# A nanobody against a LytTR family regulator

The target is a LytTR family transcriptional regulator from Rhodocytophaga rosea, possibly a single domain of it: MLCLYSEEKETFVLTHDNKTYLIDLSLDKLAEQLPASLFFRANRKFIVAATIVNSMQADTYGKLLVHLKAHPKLPPNLTISRDKAPAFRQWLKR

The starting nanobody: QVQLQESGGGLVQAGGSLRLSCAASGNSRSRLLMGWYRQAPGKEREFVAAISLSGSTHYADSVKGRFTISRDNAKNTVYLQMNSLKPEDTAVYYCASILFNYWGQGTQVTVSS

In silico complex, binder last:
């Protein structure tokens, strides 16, 4: 499992075999149910597993630019807000 | 539609073992991430263990080394082997199809001191 994302009011899971599955739950509901050790709610549009994170760097405002592993259905990077950056760093260390 | 049927709960002494089973029906996507959660009286439901369709396993810190989740894809069944049980493991254990919000009815596990 690589990530879950919202697109056009629908929720999808992307698996490691490059398959996409439609899910009838919102990302908000999934964030409540998913094991926090496995998944992190990166922003409004994405929940990520650690295995999809390639690297990260902070900007001058304290946001994290997270570079994702290359995949045709994923953006090359995501932004983590300043407020969530410490939690994201801690989650990755575990 | 998906149905989840737990079995194997019961009463056991501290230090003992139980094996829970969850028979799952439905399509293969509903089994992408299967797991066990538990809820003790007066507490919120908490994560115990999860297993992906490919067999990758994940555990809550409180059960690592004592519990083992496994699956038999031919039987569409997920198992939770619980060893070295403690009174704080007492709860109703729920099987879940995590990504699709399907839940079993729960099975009671009671660990006496």
């Amino acid at each position: 499992m690589l990530c879950l994302y919202s697109e056009e009011k629908e929720t999808f899971v992307l698996t490691h075999d490059n398959k996409t599955y439609l899910i009838d739950l919102s990302l908000d509901k999934l964030a409540e149910q998913l094991p926090a050790s496995l998944f992190f709610r990166a922003n409004r549009k994405f929940i990520v597993a650690a295995t999809i994170v390639n690297s990260m760097q902070a900007d001058t405002y304290g946001k994290l630019l997270v570079h994702l592993k290359a995949h045709p259905k994923l953006p090359p990077n995501l932004t983590i807000s300043r407020d969530k950056a410490p939690a994201f760093r801690q989650w990755l260390k575990r | 539609q998906v149905q989840l049927q737990e079995s194997g709960g019961g009463l056991v002494q501290a230090g003992g073992s139980l094996r829970l089973s969850c028979a799952a029906s439905g399509n293969s996507r509903s089994r992408l991430l299967m797991g066990w959660y538990r809820q003790a009286p007066g507490k919120e439901r908490e994560f115990v263990a999860a297993i992906s369709l490919s067999g990758s396993t994940h555990y809550a810190d409180s059960v690592k080394g004592r519990f083992t989740i496994s699956r038999d894809n031919a039987k569409n069944t997920v198992y939770l082997q619980m060893n070295s049980l403690k009174p704080e493991d007492t709860a109703v254990y729920y099987c879940a199809s995590i990504l699709f919000n399907y839940w079993g009815q729960g099975t009671q596990v009671t660990v006496s001191s």

The site is largely hydrophobic. The target contributes strand residues such as L4, V13, Y21 and F39, helical K29, L30 and Q33, and loop residues including M1, I23, L25, L34, P35 and L38. The nanobody meets it with R29 and L32 of CDR1, H58 of CDR2, CDR3 residues 98 to 101, and framework residues Y37 and F47. Numbering is sequential along each chain, with no antibody scheme.

All structures and outcomes are computed predictions of the interface, and none has been measured. Every mutation is in the nanobody, and each mutant is compared with the parent sequence, the best design up to that point.

## H58W/L99F

H58W/L99F comes out ahead in the prediction and becomes the parent sequence. W58 rests on target L38, as histidine did. L99 reached target M1 and V13, and F99 adds L4, I23, L34 and F39. Fuller occupation of this hydrophobic pocket is a plausible cause, though the two mutations are not separated.

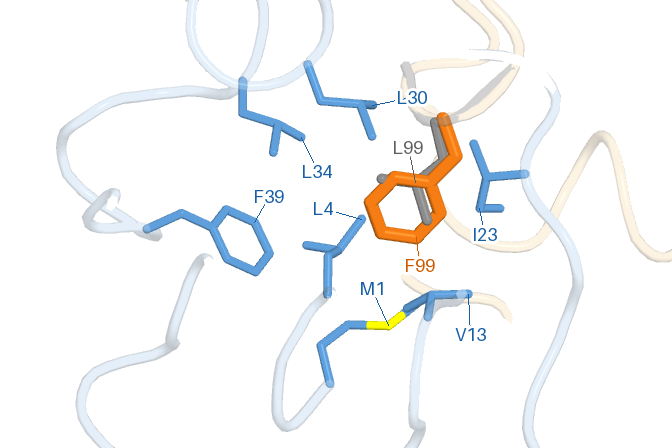
L99F among target M1, L4, V13, I23, L34 and F39, with the old side chain gray, the new one orange and target residues blue. The close-ups each come from a single predicted structure, whose polar contacts are dashed; the text follows the consensus of the predictions, so the two can differ.

## F99R/F100Y

F99R/F100Y falls far behind, and the model cannot place it reliably. Arginine would bring a charge into the nonpolar pocket around F99, probably at a high desolvation cost. Tyrosine also adds a hydroxyl to the ring that met target I23.

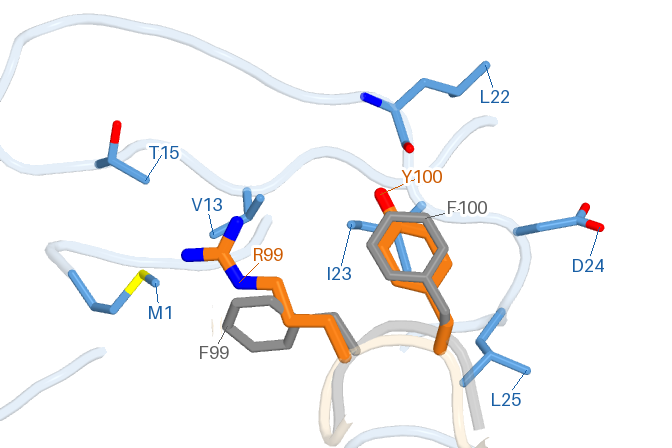
F99R/F100Y overlaid on the parent's pose, near target V13, I23 and L25.

## I98S/N101T

The prediction puts I98S/N101T behind, with its placement uncertain. Serine could keep the backbone hydrogen bond from I98 to target Q33, but offers little nonpolar surface. Threonine branches close to the backbone and may fit poorly where N101 met target L25 and Q33.

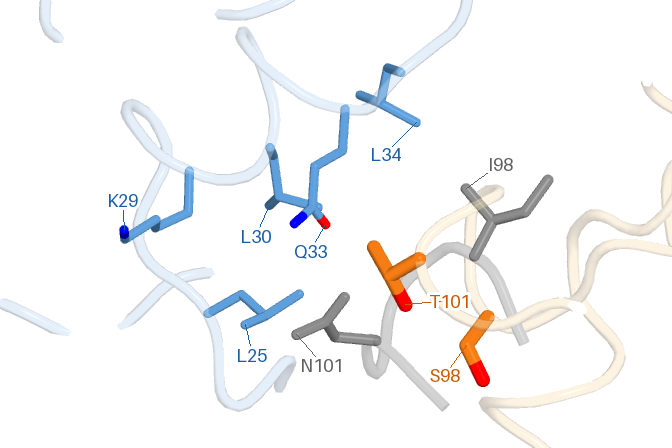
I98S/N101T beside target L25, Q33 and L34.

## L32K/L33M/F99V

L32K/L33M/F99V trails by a wide margin and has no dependable pose. Lysine charges the position lying against target Y21, methionine alters the contact with target F39, and valine is probably too short for the F99 pocket. Any of these could contribute.

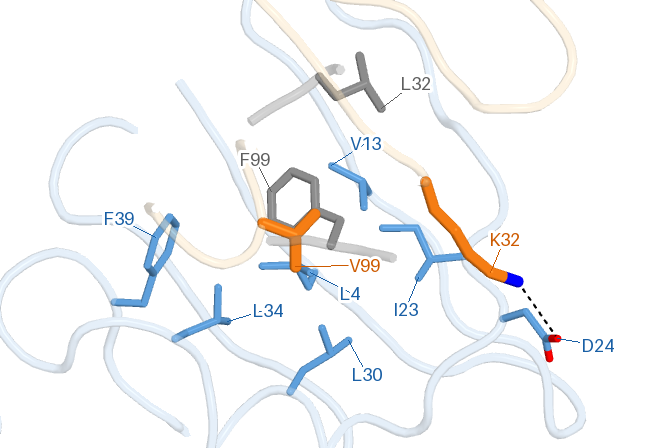
L32K and F99V with target L4, V13, L34 and F39.

## S28A/R29K/N101L

S28A/R29K/N101L comes out ahead and is carried forward. Position 28 makes no stable contact in either form. The new lysine, like the arginine, lies against target Y21 and hydrogen-bonds to the backbone of target L22. L101 retains target L25 and Q33 and adds target K29, so a better nonpolar fit to the helix may explain the gain.

Nearby, I98 gains target P35, F99 trades target M1 for L2, and Y37 loses its hydrogen bond to the target Q33 backbone.

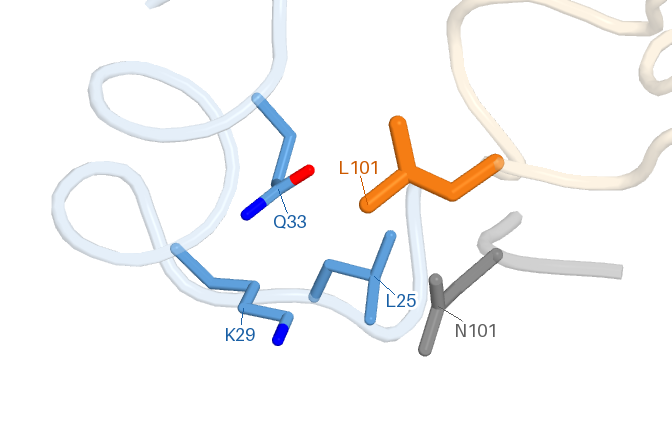
N101L against target L25, K29 and Q33.

## F99L/L101A

F99L/L101A is about level with the parent sequence, which stays. L99 gives up target L2, L4, V13 and F39, keeps L34, and gains M1, L30 and a backbone hydrogen bond to Q33. A101 touches only target Q33. The rearranged contacts may compensate for the smaller side chains.

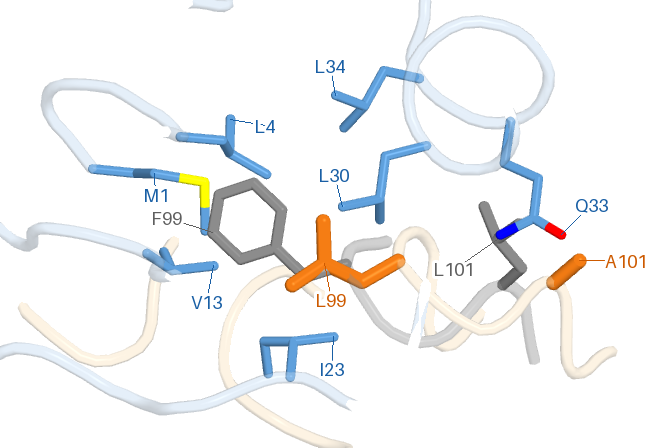
F99L/L101A with target M1, V13, L30, Q33 and L34.

## W58N/I98L

W58N/I98L lands far behind, without a trustworthy placement. Asparagine removes the ring that covered target L38. Leucine moves the branch point of the side chain facing target P35, which may disturb the fit or the shape of CDR3.

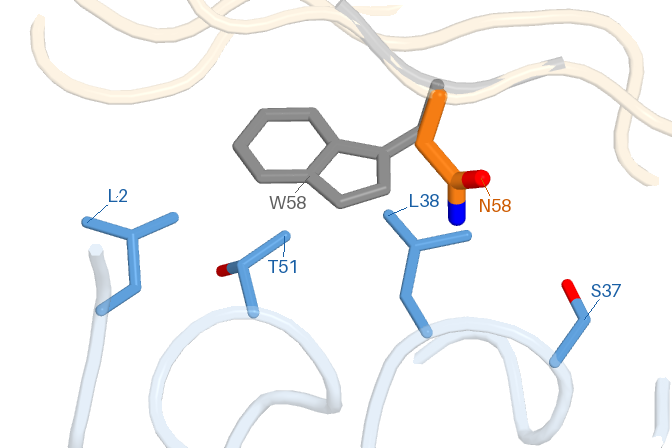
W58N overlaid on the parent's pose, near target S37 and L38.

## W58L/I98L

W58L/I98L also finishes far behind. L58 still meets target L38, L98 still meets target P35, and F99 merely exchanges target L2 for M1. These contacts do not explain so large a loss.

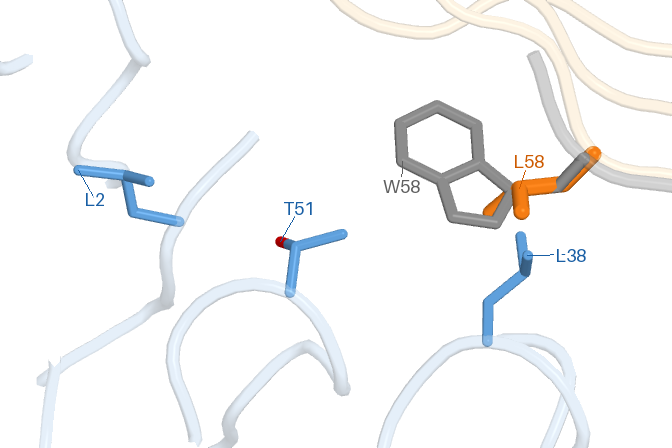
W58L beside target L2, L38 and T51.

## W58L/I98K

For W58L/I98K the prediction is far behind the parent sequence, and the pose is unresolved. It differs from the previous mutant only at 98, which suggests that a charge sits less well than leucine beside target P35.

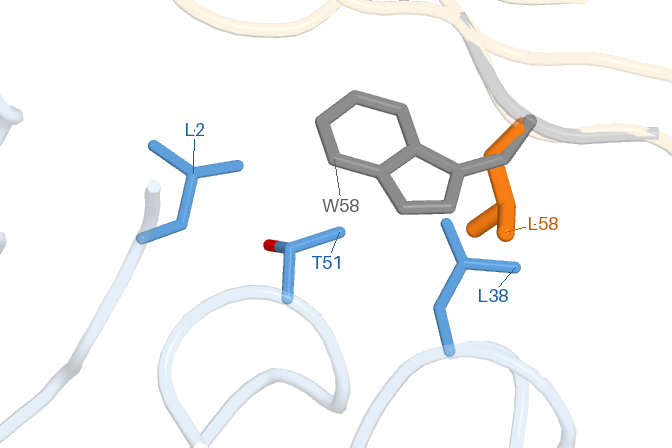
W58L overlaid on the parent's pose, near target L2 and L38.

## L32N/I98F

L32N/I98F drops far behind and finds no reliable orientation. Asparagine puts a polar amide where leucine met target V13 and Y21, while phenylalanine may be too bulky against target P35.

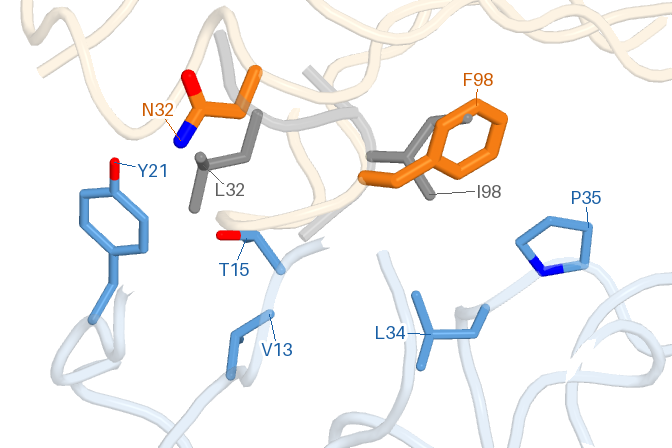
L32N/I98F with target V13, Y21 and P35.

## S56I/F99L/L101A

S56I/F99L/L101A comes out roughly even and is not kept. L99 and A101 repeat their earlier contacts. S56 only grazed target M1, whereas I56 lies against target H16. Binder K29 shifts from target Y21 to I23, and F100 gains target L25. Since F99L/L101A was already level, isoleucine at 56 appears to add little.

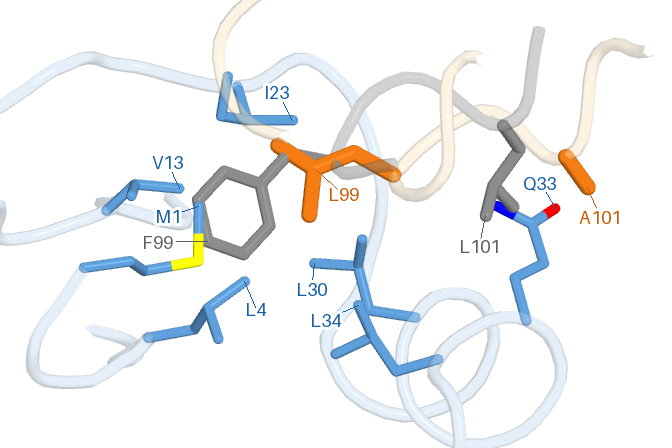
F99L/L101A with target M1, I23, L30, Q33 and L34.

## L32G/L33D

L32G/L33D ends far behind, in a different pose. G32 makes no lasting contact in place of those with target V13 and Y21. L33 met target L2 and F39, but D33 touches and hydrogen-bonds to target T79. The two leucines probably help hold the nanobody on the original site.

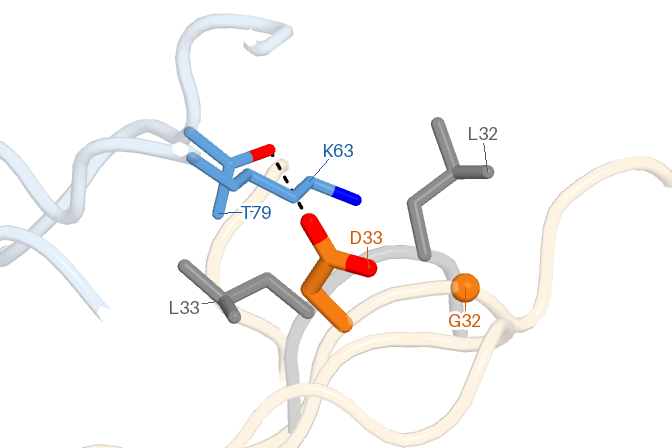
L32G/L33D near target K63 and T79, with the old binder overlaid on the new pose.

## L32M/F100V/L101R

The model places L32M/F100V/L101R far behind and cannot settle on a complex. Methionine is more flexible than the leucine against target V13 and Y21, and valine has less reach toward target I23. Arginine at 101 would bring a positive charge near target K29, a possible repulsion.

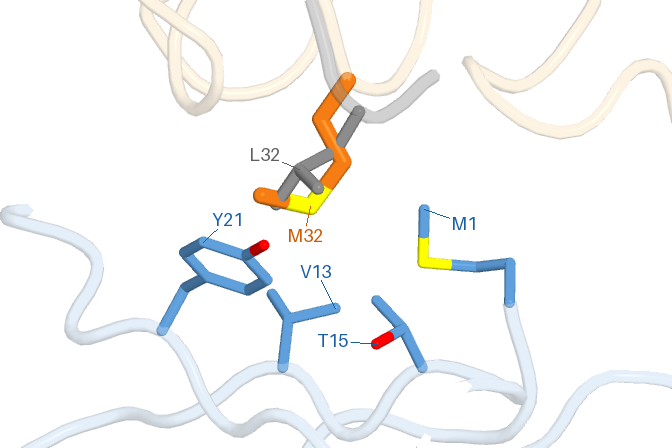
L32M beside target V13, T15 and Y21.

## S54T/L101H

S54T/L101H comes out behind. T54 preserves the hydrogen bond to target H16 and adds packing there. H101 touches and hydrogen-bonds to target Q33 but loses L25 and K29. I98 also leaves target P35, and F99 leaves target L2. The new hydrogen bond apparently does not repay the lost nonpolar contact.

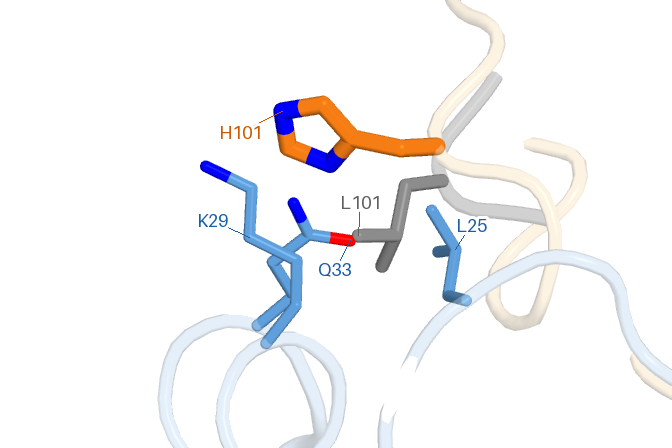
L101H with target L25, K29 and Q33.

## W58H/F100I

W58H/F100I moves far ahead in the prediction and becomes the parent sequence. The restored H58 keeps the contact with target L38. F100 lay against target I23, but I100 only brushes I23 and L25, and binder K29 now reaches I23. Smaller side chains may let the loops settle better, although the contacts hardly explain a gain this large and neither mutation is tested alone.

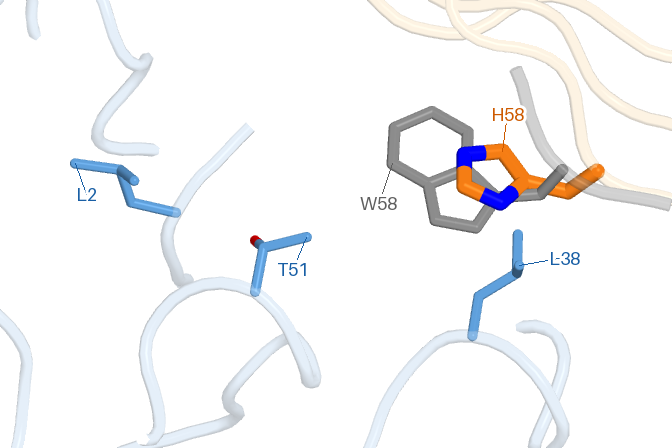
W58H beside target L2, L38 and T51.

## A50L/I100K

A50L/I100K slips far behind. A50 skimmed target L38, while L50 presses against P35 and L38. K100 is only in light contact with target D24 and L25. Y37 regains its hydrogen bond to the target Q33 backbone, and F99 gains target I23. However, L32 loses target V13, I98 loses P35 and F99 loses F39, so the added bulk or charge may displace the central contacts.

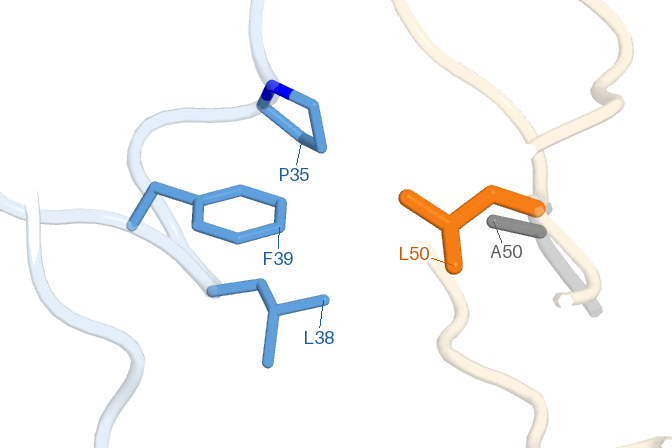
A50L against target P35, L38 and F39.

## K29S/F99L/I100F

K29S/F99L/I100F is far behind, and its docking is uncertain. Serine is too short to reproduce the lysine's contacts with target Y21 and I23, and probably its hydrogen bond to the L22 backbone. Leucine shrinks the pocket residue, and I100F undoes part of the preceding gain. F99L was tolerated in other combinations, so it need not be the cause.

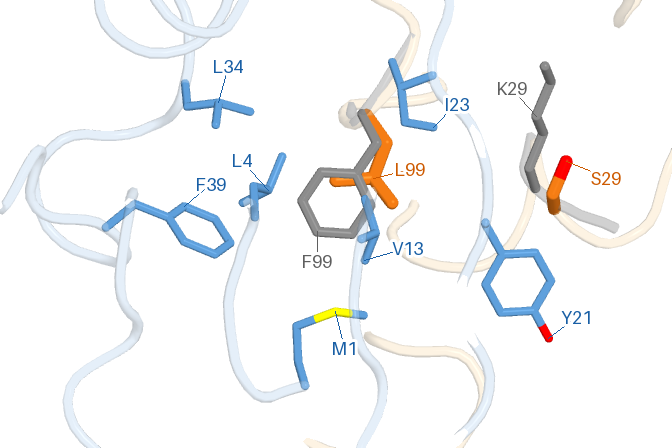
K29S and F99L overlaid on the parent's pose, near target V13, Y21, I23 and F39.

## The resulting design

The best design overall carries S28A/R29K/L99F/F100I/N101L. It comes out far ahead of the start, with a confidently predicted interface.

Its sequence: QVQLQESGGGLVQAGGSLRLSCAASGNAKSRLLMGWYRQAPGKEREFVAAISLSGSTHYADSVKGRFTISRDNAKNTVYLQMNSLKPEDTAVYYCASIFILYWGQGTQVTVSS

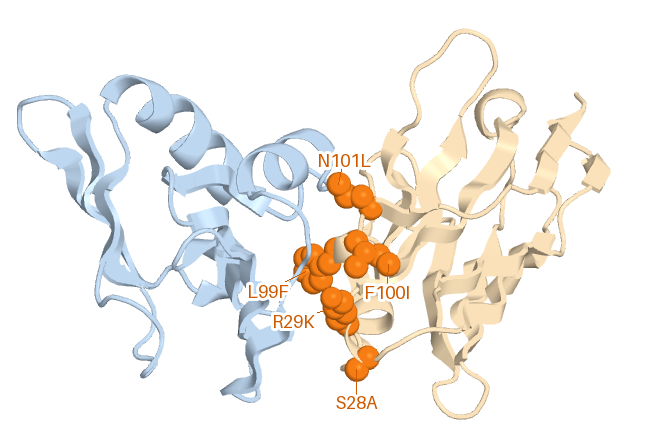
The final complex, with the target pale blue, the nanobody pale orange and the side chains that differ from the start as orange spheres.

## What the target asks of a binder

The predictions favor a hydrophobic core built on CDR3. Binder F99 fills the pocket of target M1, L4, V13, L34 and F39, I98 lies against target P35, and L101 covers target L25, K29, L30 and Q33. Leucine at 99 with alanine at 101 holds level in an earlier parent sequence, whereas every mutant that replaces I98 falls behind.

In CDR1, they favor L32 against target V13, T15 and Y21, L33 against target F39, and a long side chain such as lysine at 29, which spans target Y21 and I23 and hydrogen-bonds to the L22 backbone. Binder F47 and H58 cover target L38, and histidine at 58 does best when paired with isoleucine at 100.

The predictions argue against charged residues at binder positions 32, 33 and 98 to 101, against trading nonpolar contact for a hydrogen bond, and possibly against extra bulk at 50. Because the mutations come in groups, these preferences are inferences from combinations.